# A nanobody against a dioxygenase ferredoxin subunit

The starting design is a 118-residue nanobody that rests mainly on loops of its target, the ferredoxin subunit of 3-phenylpropionate/trans-cinnamate dioxygenase from Pseudomonadota. Every structure, and every gain, loss or lack of change described here, comes from computation, not experiment.

Target sequence: MTNWIDVAPVGEFEPNTCQSITTEDGTEIAVFNLDDGFYAVEDACPHDYKTLSGGKIEGDQIVCPWHGARFHIKTGDVLSAPAHEGIATFSTRVEKEMVQVAWDDE

Starting nanobody: QVQLQESGGGLVQAGGSLRLSCAASGSTSDIGDMGWYRQAPGKEREFVAAIGLLGVPLYADSVKGRFTISRDNAKNTVYLQMNSLKPEDTAVYYCAVMVRRVPRYIYWGQGTQVTVSS

Folding the sequences together gives this model.
Amino acid sequence: MTNWIDVAPVGEFEPNTCQSITTEDGTEIAVFNLDDGFYAVEDACPHDYKTLSGGKIEGDQIVCPWHGARFHIKTGDVLSAPAHEGIATFSTRVEKEMVQVAWDDE
Amino acid sequence: QVQLQESGGGLVQAGGSLRLSCAASGSTSDIGDMGWYRQAPGKEREFVAAIGLLGVPLYADSVKGRFTISRDNAKNTVYLQMNSLKPEDTAVYYCAVMVRRVPRYIYWGQGTQVTVSS
Repeated sequence: MTNWIDVAPVGEFEPNTCQSITTEDGTEIAVFNLDDGFYAVEDACPHDYKTLSGGKIEGDQIVCPWHGARFHIKTGDVLSAPAHEGIATFSTRVEKEMVQVAWDDE
Repeated sequence: QVQLQESGGGLVQAGGSLRLSCAASGSTSDIGDMGWYRQAPGKEREFVAAIGLLGVPLYADSVKGRFTISRDNAKNTVYLQMNSLKPEDTAVYYCAVMVRRVPRYIYWGQGTQVTVSS
């Protein structure tokens, strides 16, 4: 079942920043306001399971603040060591000026 | 479900080359990373190479410069070109395909034996 979760009003979401939310089942999602829209990824580095949302945004990449693994924000691709696997992605939308993220509970 | 069909393994002399292939079929729409791991007898499975949707490869240090990973997204197929093979490359090589959803899930091939003789 797909749920749409409110993240932030569009006007309160600074460009080139990230906001994190936690679903009811404990899944952490990082939502990014990039040049061409909003993108959402799992907010956990697969290397050490620490959050990504505190890391530096460099173009379309997020740099994990703990060990420097890089991920492509739009695709979830792993781009550098020490991570060897990518991260989940989630759909986003803007509805009535609210940025929302899709989350499938199972 | 994702099904994986591996091919290309075998016996080769040191300095030789092999090309591994792994084709994914089934529920392929969520496939993200495709890659290779290997496991020698008595050792843990270790990372060899991965390549994501953007085609940017990632390699273990032990294979950089000798192995090349590539993928054909239209065929959902990943390839590993293994050159300058050494006896320490002897292992069962496993195709690994990772999906872009939570929970993360890795589909594993059945493995293909690569044996490098001196």

Residues are numbered sequentially along each chain, not by an antibody scheme. The binder's CDR2 lies along the target's Thr75 to Ser80, and its framework Phe47 touches target His84. CDR3 reaches the target's Glu42, Asp77, Glu85 and Thr89, while Asp33 of CDR1 sits near target Asp77. All substitutions are in the binder, and each variant is built from, and compared with, the best design so far.

## Variant 1

Glycine 52 to asparagine is paired with valine 102 to leucine. The glycine grazes target Asp77, and the valine packs against target Thr27, Glu42 and Phe90. Predicted binding is much weaker, with no reliable placement on the target. Both substitutions add bulk, so either could crowd the interface.

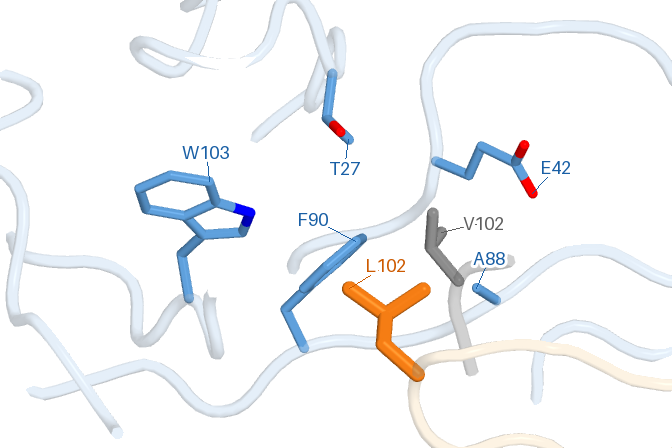
Valine 102 to leucine near target Thr27, Glu42 and Phe90, with the old side chain gray, the new one orange and target residues blue. Each close-up shows one of several predicted models, with close polar atoms joined by dashes; a bond that most other predictions lack is treated as absent in the text.

## Variant 2

Arginine 100 to glutamate replaces a CDR3 residue that forms a salt bridge with target Asp77, touches Gly76 and hydrogen-bonds to the backbone at Thr75 and Thr89. This is expected to reduce affinity sharply. No dependable complex emerges, probably because glutamate is shorter, cannot donate the side-chain hydrogen bonds and brings negative charge to an acidic patch.

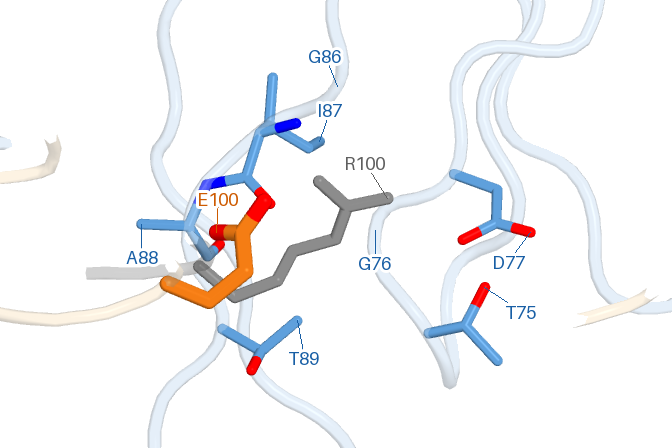
Arginine 100 to glutamate beside target Thr75, Asp77 and Thr89.

## Variant 3

Glycine 52 to asparagine now comes with leucine 54 to tryptophan. Gly52 skims target Asp77, while Leu54 bonds to that aspartate through its backbone and lies against target His72 and Thr75. The pair is computed to be highly unfavorable, leaving the binding arrangement uncertain. The large indole may fit poorly, but the asparagine shared with variant 1 is also a suspect.

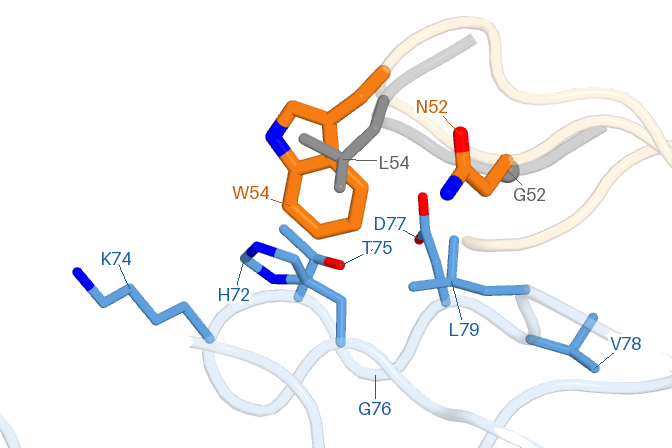
Leucine 54 to tryptophan and glycine 52 to asparagine near target His72, Thr75 and Asp77.

## Variant 4

CDR3 takes methionine 98 to proline and tyrosine 105 to leucine. The methionine rests on target Glu85, and the tyrosine has no lasting target contact. Together they are predicted to be harmless but no improvement, and neither is kept.

Pro98 still touches Glu85, and Leu105 makes no regular contact. Binder Tyr37 gains a hydrogen bond to Glu85, and binder Pro103 meets target Glu42 and Ala88, while binder Val102 leaves target Thr27 and Glu42. These exchanges may roughly cancel.

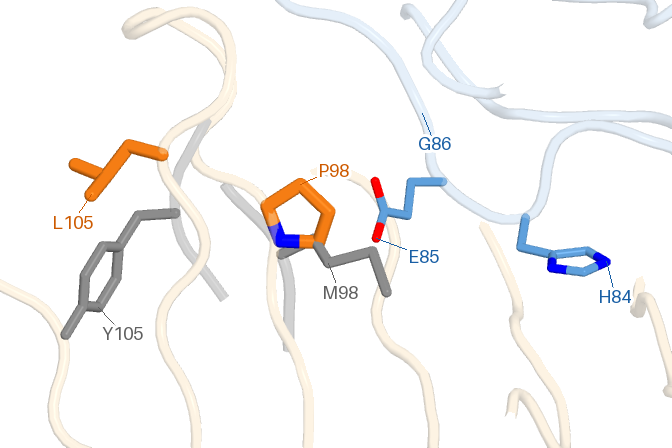
Methionine 98 to proline and tyrosine 105 to leucine, with target His84, Glu85 and Gly86.

## Variant 5

Here the substitutions are leucine 58 to serine and arginine 100 to threonine. Leu58 covers target Val78, Ser80 and His84, and Arg100 links target Thr75, Asp77 and Thr89. Predicted binding is far weaker, with no trustworthy pose. The short polar replacements plausibly give up both nonpolar packing and the arginine's reach.

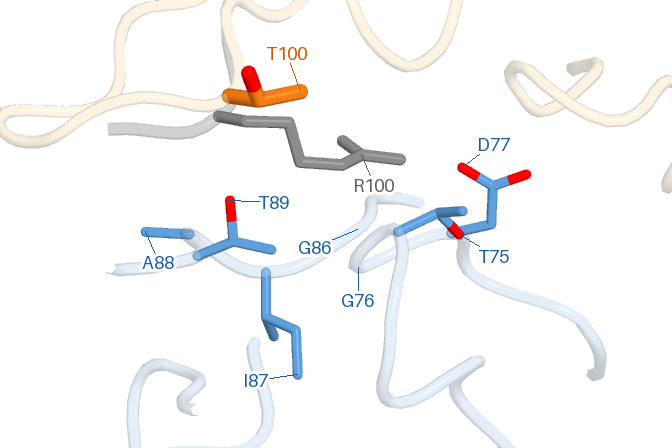
Arginine 100 to threonine among target Thr75, Asp77 and Thr89.

## Variant 6

Arginine 104 to phenylalanine acts on a side chain that pairs with target Glu42 and leans on Pro46. It is predicted to be very harmful, and the nanobody finds no clear position. An aromatic ring can pack but cannot balance a carboxylate, which suggests that the salt bridge matters.

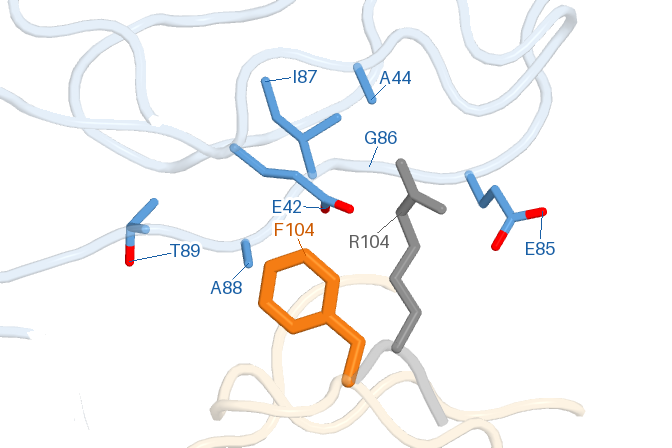
Arginine 104 to phenylalanine near target Glu42, Ala44 and Glu85.

## Variant 7

Valine 56 to glutamate accompanies arginine 104 to threonine. The valine contacts target Leu79, and the arginine bridges to target Glu42. The combination is expected to reduce affinity greatly and yields no credible complex. Losing the arginine may be enough, as in variant 6, though a charge against Leu79 could add to the cost.

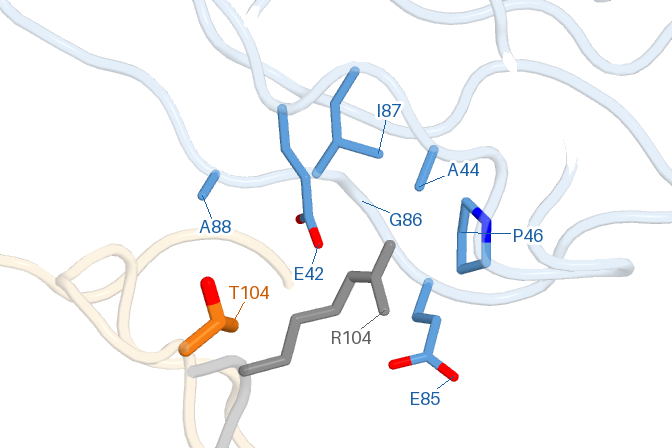
Arginine 104 to threonine with target Glu42, Pro46 and Glu85.

## Variant 8

Leucine 58 to tryptophan enlarges the CDR2 side chain lying over target Val78, Ser80 and His84. The change is computed to be strongly unfavorable, and the pose becomes unreliable. Since tryptophan is also hydrophobic, the site probably depends on size and shape as well.

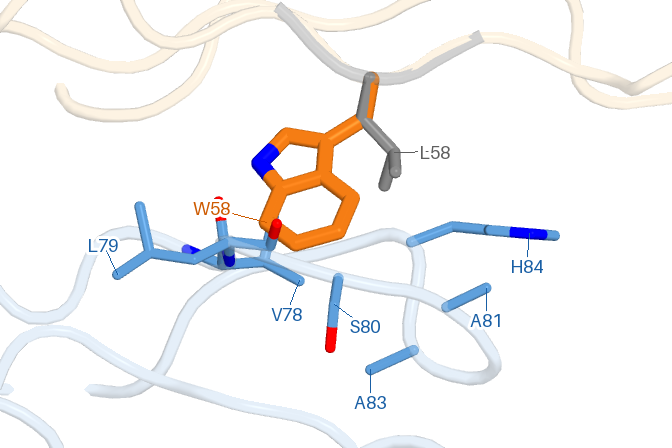
Leucine 58 to tryptophan beside target Val78, Ser80 and His84.

## Variant 9

Alanine 50 to threonine is combined with tyrosine 105 to leucine. The alanine only brushes target His84, and the tyrosine has no regular partner on the target. Predicted binding is stronger, so both substitutions are carried forward in the best design so far.

Thr50 lightly touches target Val78 and His84, Leu105 still has no persistent contact, and binder Leu58 trades target His84 for Leu79. Threonine may fill a little space and help seat CDR2. These small shifts do not fully explain the gain, and neither substitution is tested alone.

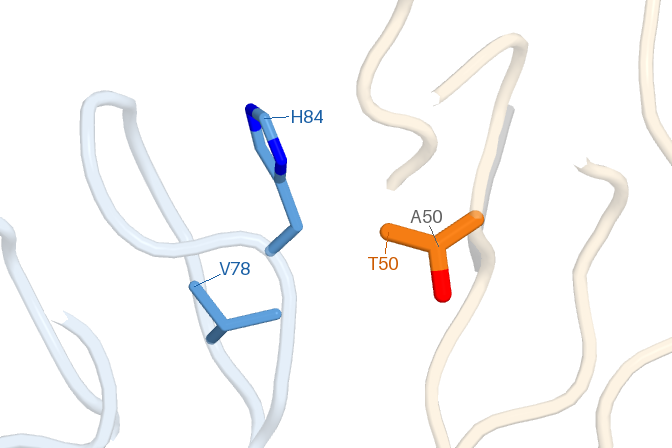
Alanine 50 to threonine near target Val78 and His84.

## Variant 10

Arginine 104 to aspartate reverses the charge of a residue that now bridges to both target Glu42 and Glu85. A large drop in affinity is expected, with no convincing placement. Aspartate likely repels those glutamates, and like phenylalanine and threonine it lacks the long, positive side chain this site appears to need.

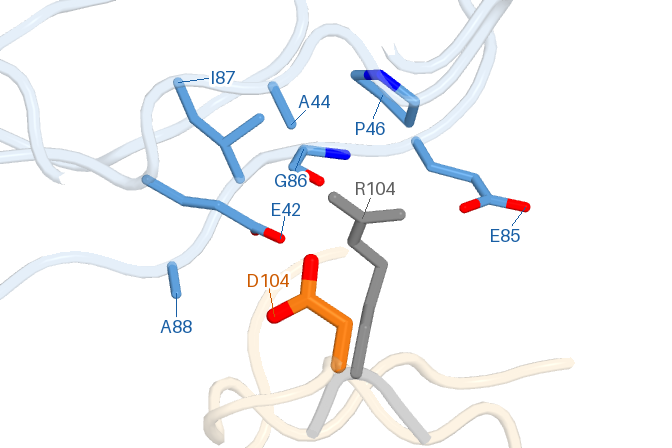
Arginine 104 to aspartate near target Glu42, Pro46 and Glu85.

## Variant 11

This variant joins leucine 53 to arginine with methionine 98 to glutamate. The backbone of Leu53 hydrogen-bonds to target Asp77, and Met98 packs against target Glu85. The pair is predicted to be severely harmful, and no arrangement is well supported. Glutamate beside Glu85 could be repulsive, or arginine could disturb CDR2, but the effects cannot be separated.

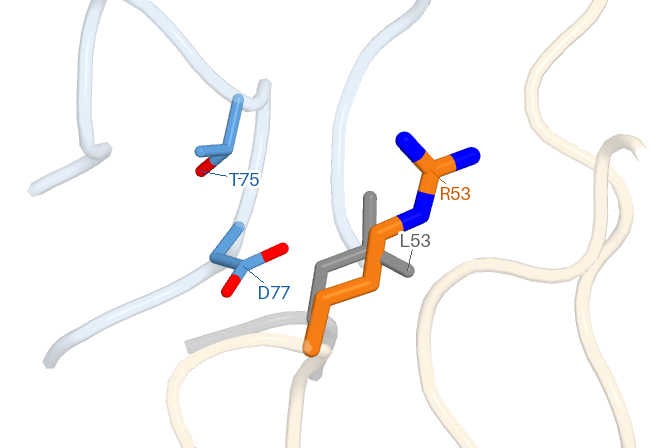
Leucine 53 to arginine with target Thr75 and Asp77.

## Variant 12

Aspartate 33 to asparagine is made alongside leucine 58 to lysine. Asp33 lies near the like charge of target Asp77, touches Glu85 and bonds to the Gly86 backbone, while Leu58 covers target Val78, Leu79 and Ser80. Predicted binding falls steeply, without a dependable pose. Burying lysine's charge on a largely nonpolar patch is one possible cause, though either substitution could contribute.

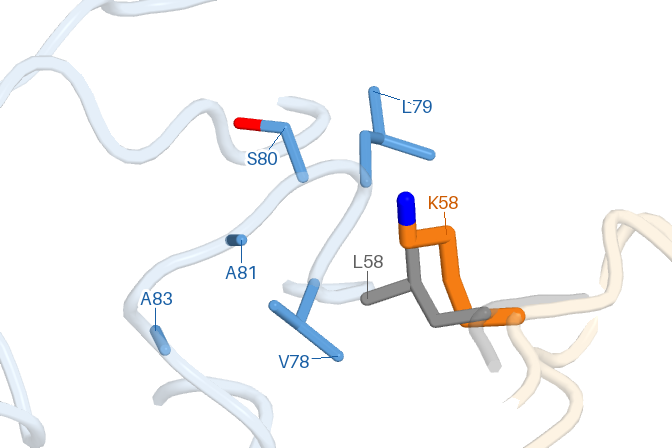
Leucine 58 to lysine beside target Val78, Leu79 and Ser80.

## Variant 13

Glycine 52 to asparagine is tried alone, at the residue just touching target Asp77. It is computed to be very unfavorable, and the complex is poorly defined. There may be no room for the side chain, or the loop may need glycine's backbone freedom. This substitution could account for variants 1 and 3, so the effects of its partners there remain unknown.

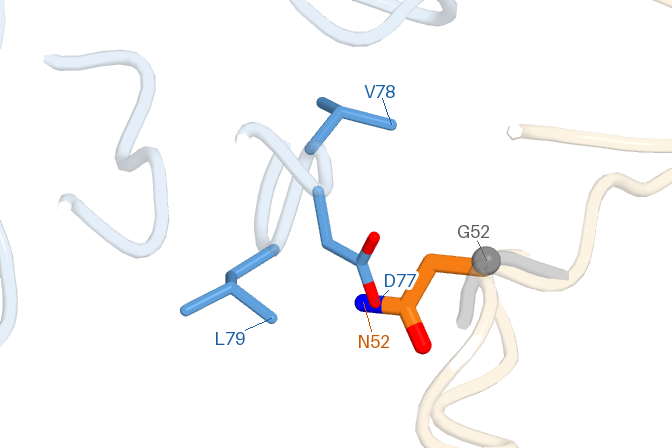
Glycine 52 to asparagine near target Asp77, Val78 and Leu79.

## Variant 14

Leucine 58 to glycine goes with arginine 100 to glutamine. The leucine lies on target Val78 to Ser80, and the arginine engages target Thr75, Gly76, Asp77, Gly86 and Thr89. Affinity is expected to be greatly reduced, and no reliable pose appears. Glycine presumably leaves a gap, while glutamine can donate hydrogen bonds but lacks arginine's length and charge.

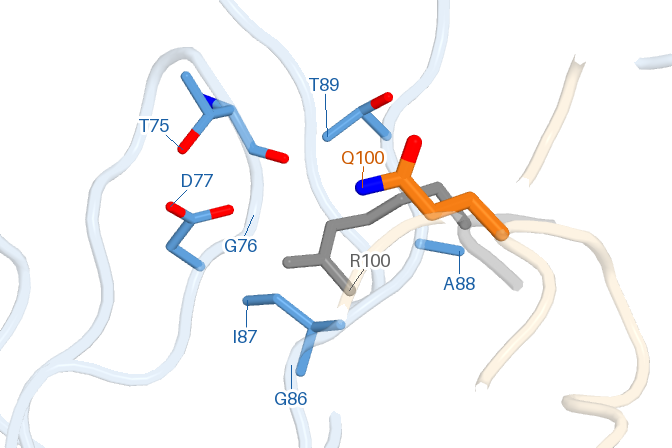
Arginine 100 to glutamine among target Thr75, Asp77, Gly86 and Thr89.

## Variant 15

Leucine 54 to asparagine alters a residue that packs against target His72, Thr75 and Asp77 and bonds to Asp77 through its backbone. The substitution is predicted to be highly harmful, leaving the placement unresolved. Asparagine could in principle keep the backbone bond, so lost nonpolar packing is the likelier explanation.

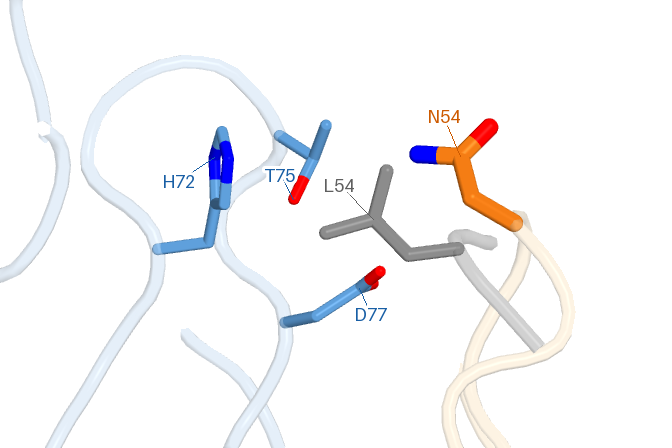
Leucine 54 to asparagine with target His72, Thr75 and Asp77.

## Variant 16

Two neighbors change, glycine 52 to leucine and leucine 53 to aspartate. Both adjoin target Asp77, the first through light contact and the second through a backbone hydrogen bond. Predicted binding is much weaker, with no well-supported complex. Crowding at position 52 and repulsion between the aspartates are both plausible.

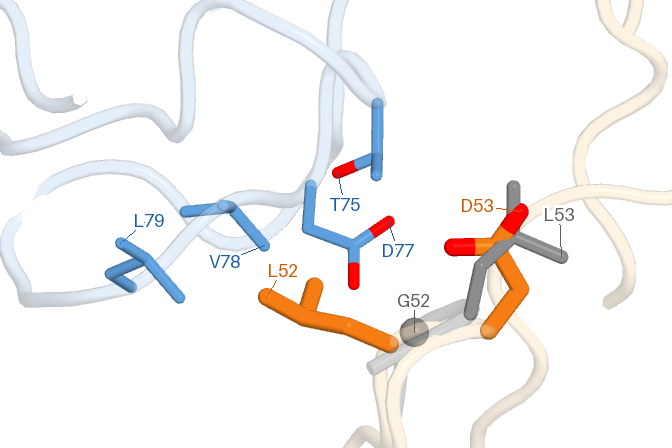
Leucine 53 to aspartate and glycine 52 to leucine near target Thr75, Asp77 and Val78.

## Variant 17

Aspartate 33 to asparagine is now the only substitution. The aspartate sits close to target Asp77, contacts Glu85 and bonds to the Gly86 backbone. The change is expected to enhance affinity, and this becomes the best design so far.

Asn33 bonds instead to the backbone of target Val78. Binder Met98 moves from target Glu85 to Gly86 and Ile87, and binder Val102 leaves target Glu42. Binder Arg100 gains a hydrogen bond to target Thr89 but loses its salt bridge with Asp77, so that bridge appears dispensable here. The amide probably relieves repulsion while keeping a similar size, which points to the lysine as the problem in variant 12.

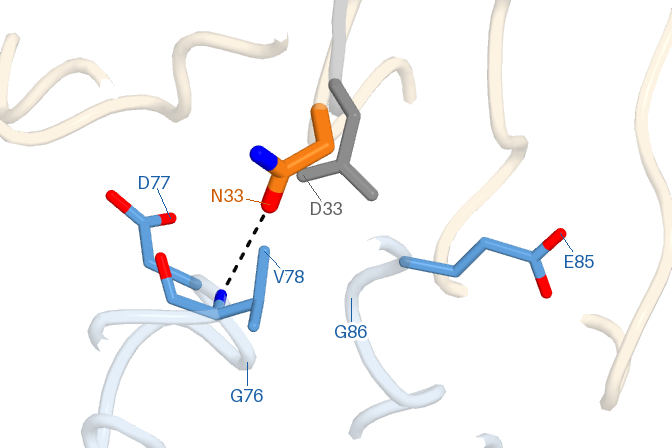
Aspartate 33 to asparagine near target Asp77, Val78 and Gly86.

## Variant 18

Glycine 52 to arginine places a positive side chain where the binder grazes target Asp77. Despite the opposite charges, it is computed to be strongly unfavorable and gives no credible pose. Asparagine, leucine and arginine differ widely in chemistry, so a need for space or for glycine's backbone geometry best fits all three.

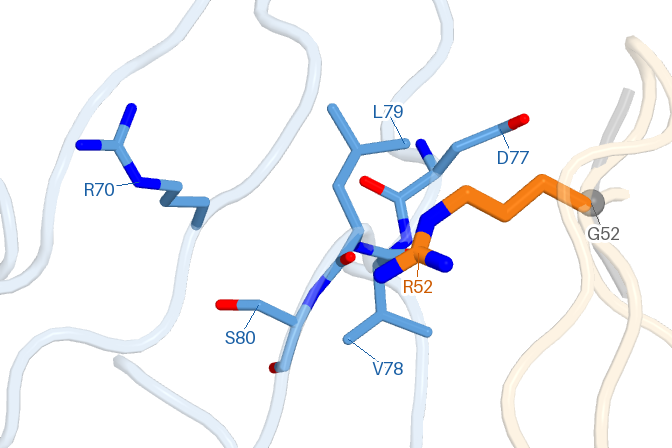
Glycine 52 to arginine with target Arg70, Asp77 and Leu79.

## Variant 19

Isoleucine 106 to arginine changes a CDR3 residue resting on target Glu85. Predicted binding is about the same, and the isoleucine stays. Arginine keeps the packing and adds a salt bridge to Glu85, whose benefit may be offset by the cost of shedding water and ordering a flexible side chain.

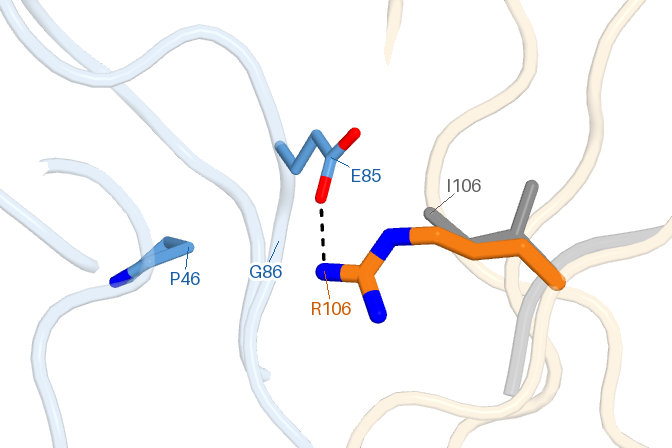
Isoleucine 106 to arginine near target Pro46, Glu85 and Gly86.

## What this target wants from a binder

The best design overall is variant 17, carrying alanine 50 to threonine, tyrosine 105 to leucine and aspartate 33 to asparagine. Its interface is confidently modelled, and its predicted binding is far stronger than the starting design's.

Final nanobody: QVQLQESGGGLVQAGGSLRLSCAASGSTSDIGNMGWYRQAPGKEREFVATIGLLGVPLYADSVKGRFTISRDNAKNTVYLQMNSLKPEDTAVYYCAVMVRRVPRLIYWGQGTQVTVSS

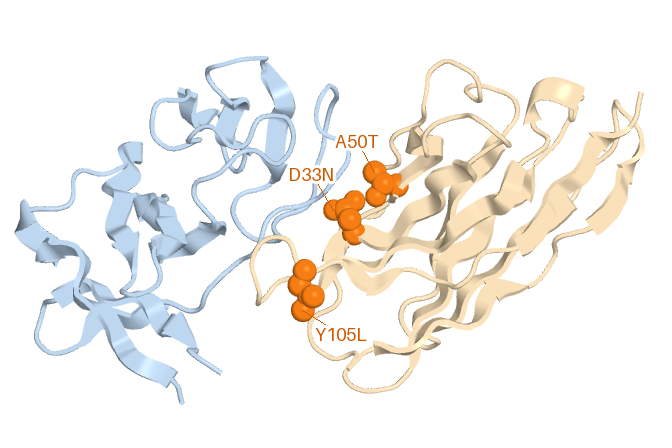
The whole final complex, with the target pale blue, the binder pale orange and side chains that differ from the start as orange spheres.

In CDR2, the predictions favor glycine at 52, backbone hydrogen bonds from positions 53 and 54 to target Asp77, and medium-sized nonpolar side chains. Binder Leu54 covers target His72 and Thr75, and binder Val56 and Leu58 cover target Val78 to Ser80. In CDR1, they favor neutral asparagine at 33, bonded to the target's Val78 backbone.

In CDR3, they favor arginine at 100, hydrogen-bonding to target Thr75 and Thr89, and at 104, pairing with target Glu42. Binder Met98 and Pro103 add packing around target Ala88, while framework Tyr37 and Phe47 meet target Glu85 and His84, respectively. Thr50 and Leu105 are supported only as a pair.

The predictions argue against any side chain at 52, a polar residue at 54, bulk or charge at 58, replacing either key arginine, and acidic groups facing the target's carboxylates. Extra positive charge is no automatic gain, since the added salt bridge at 106 leaves predicted affinity essentially unchanged.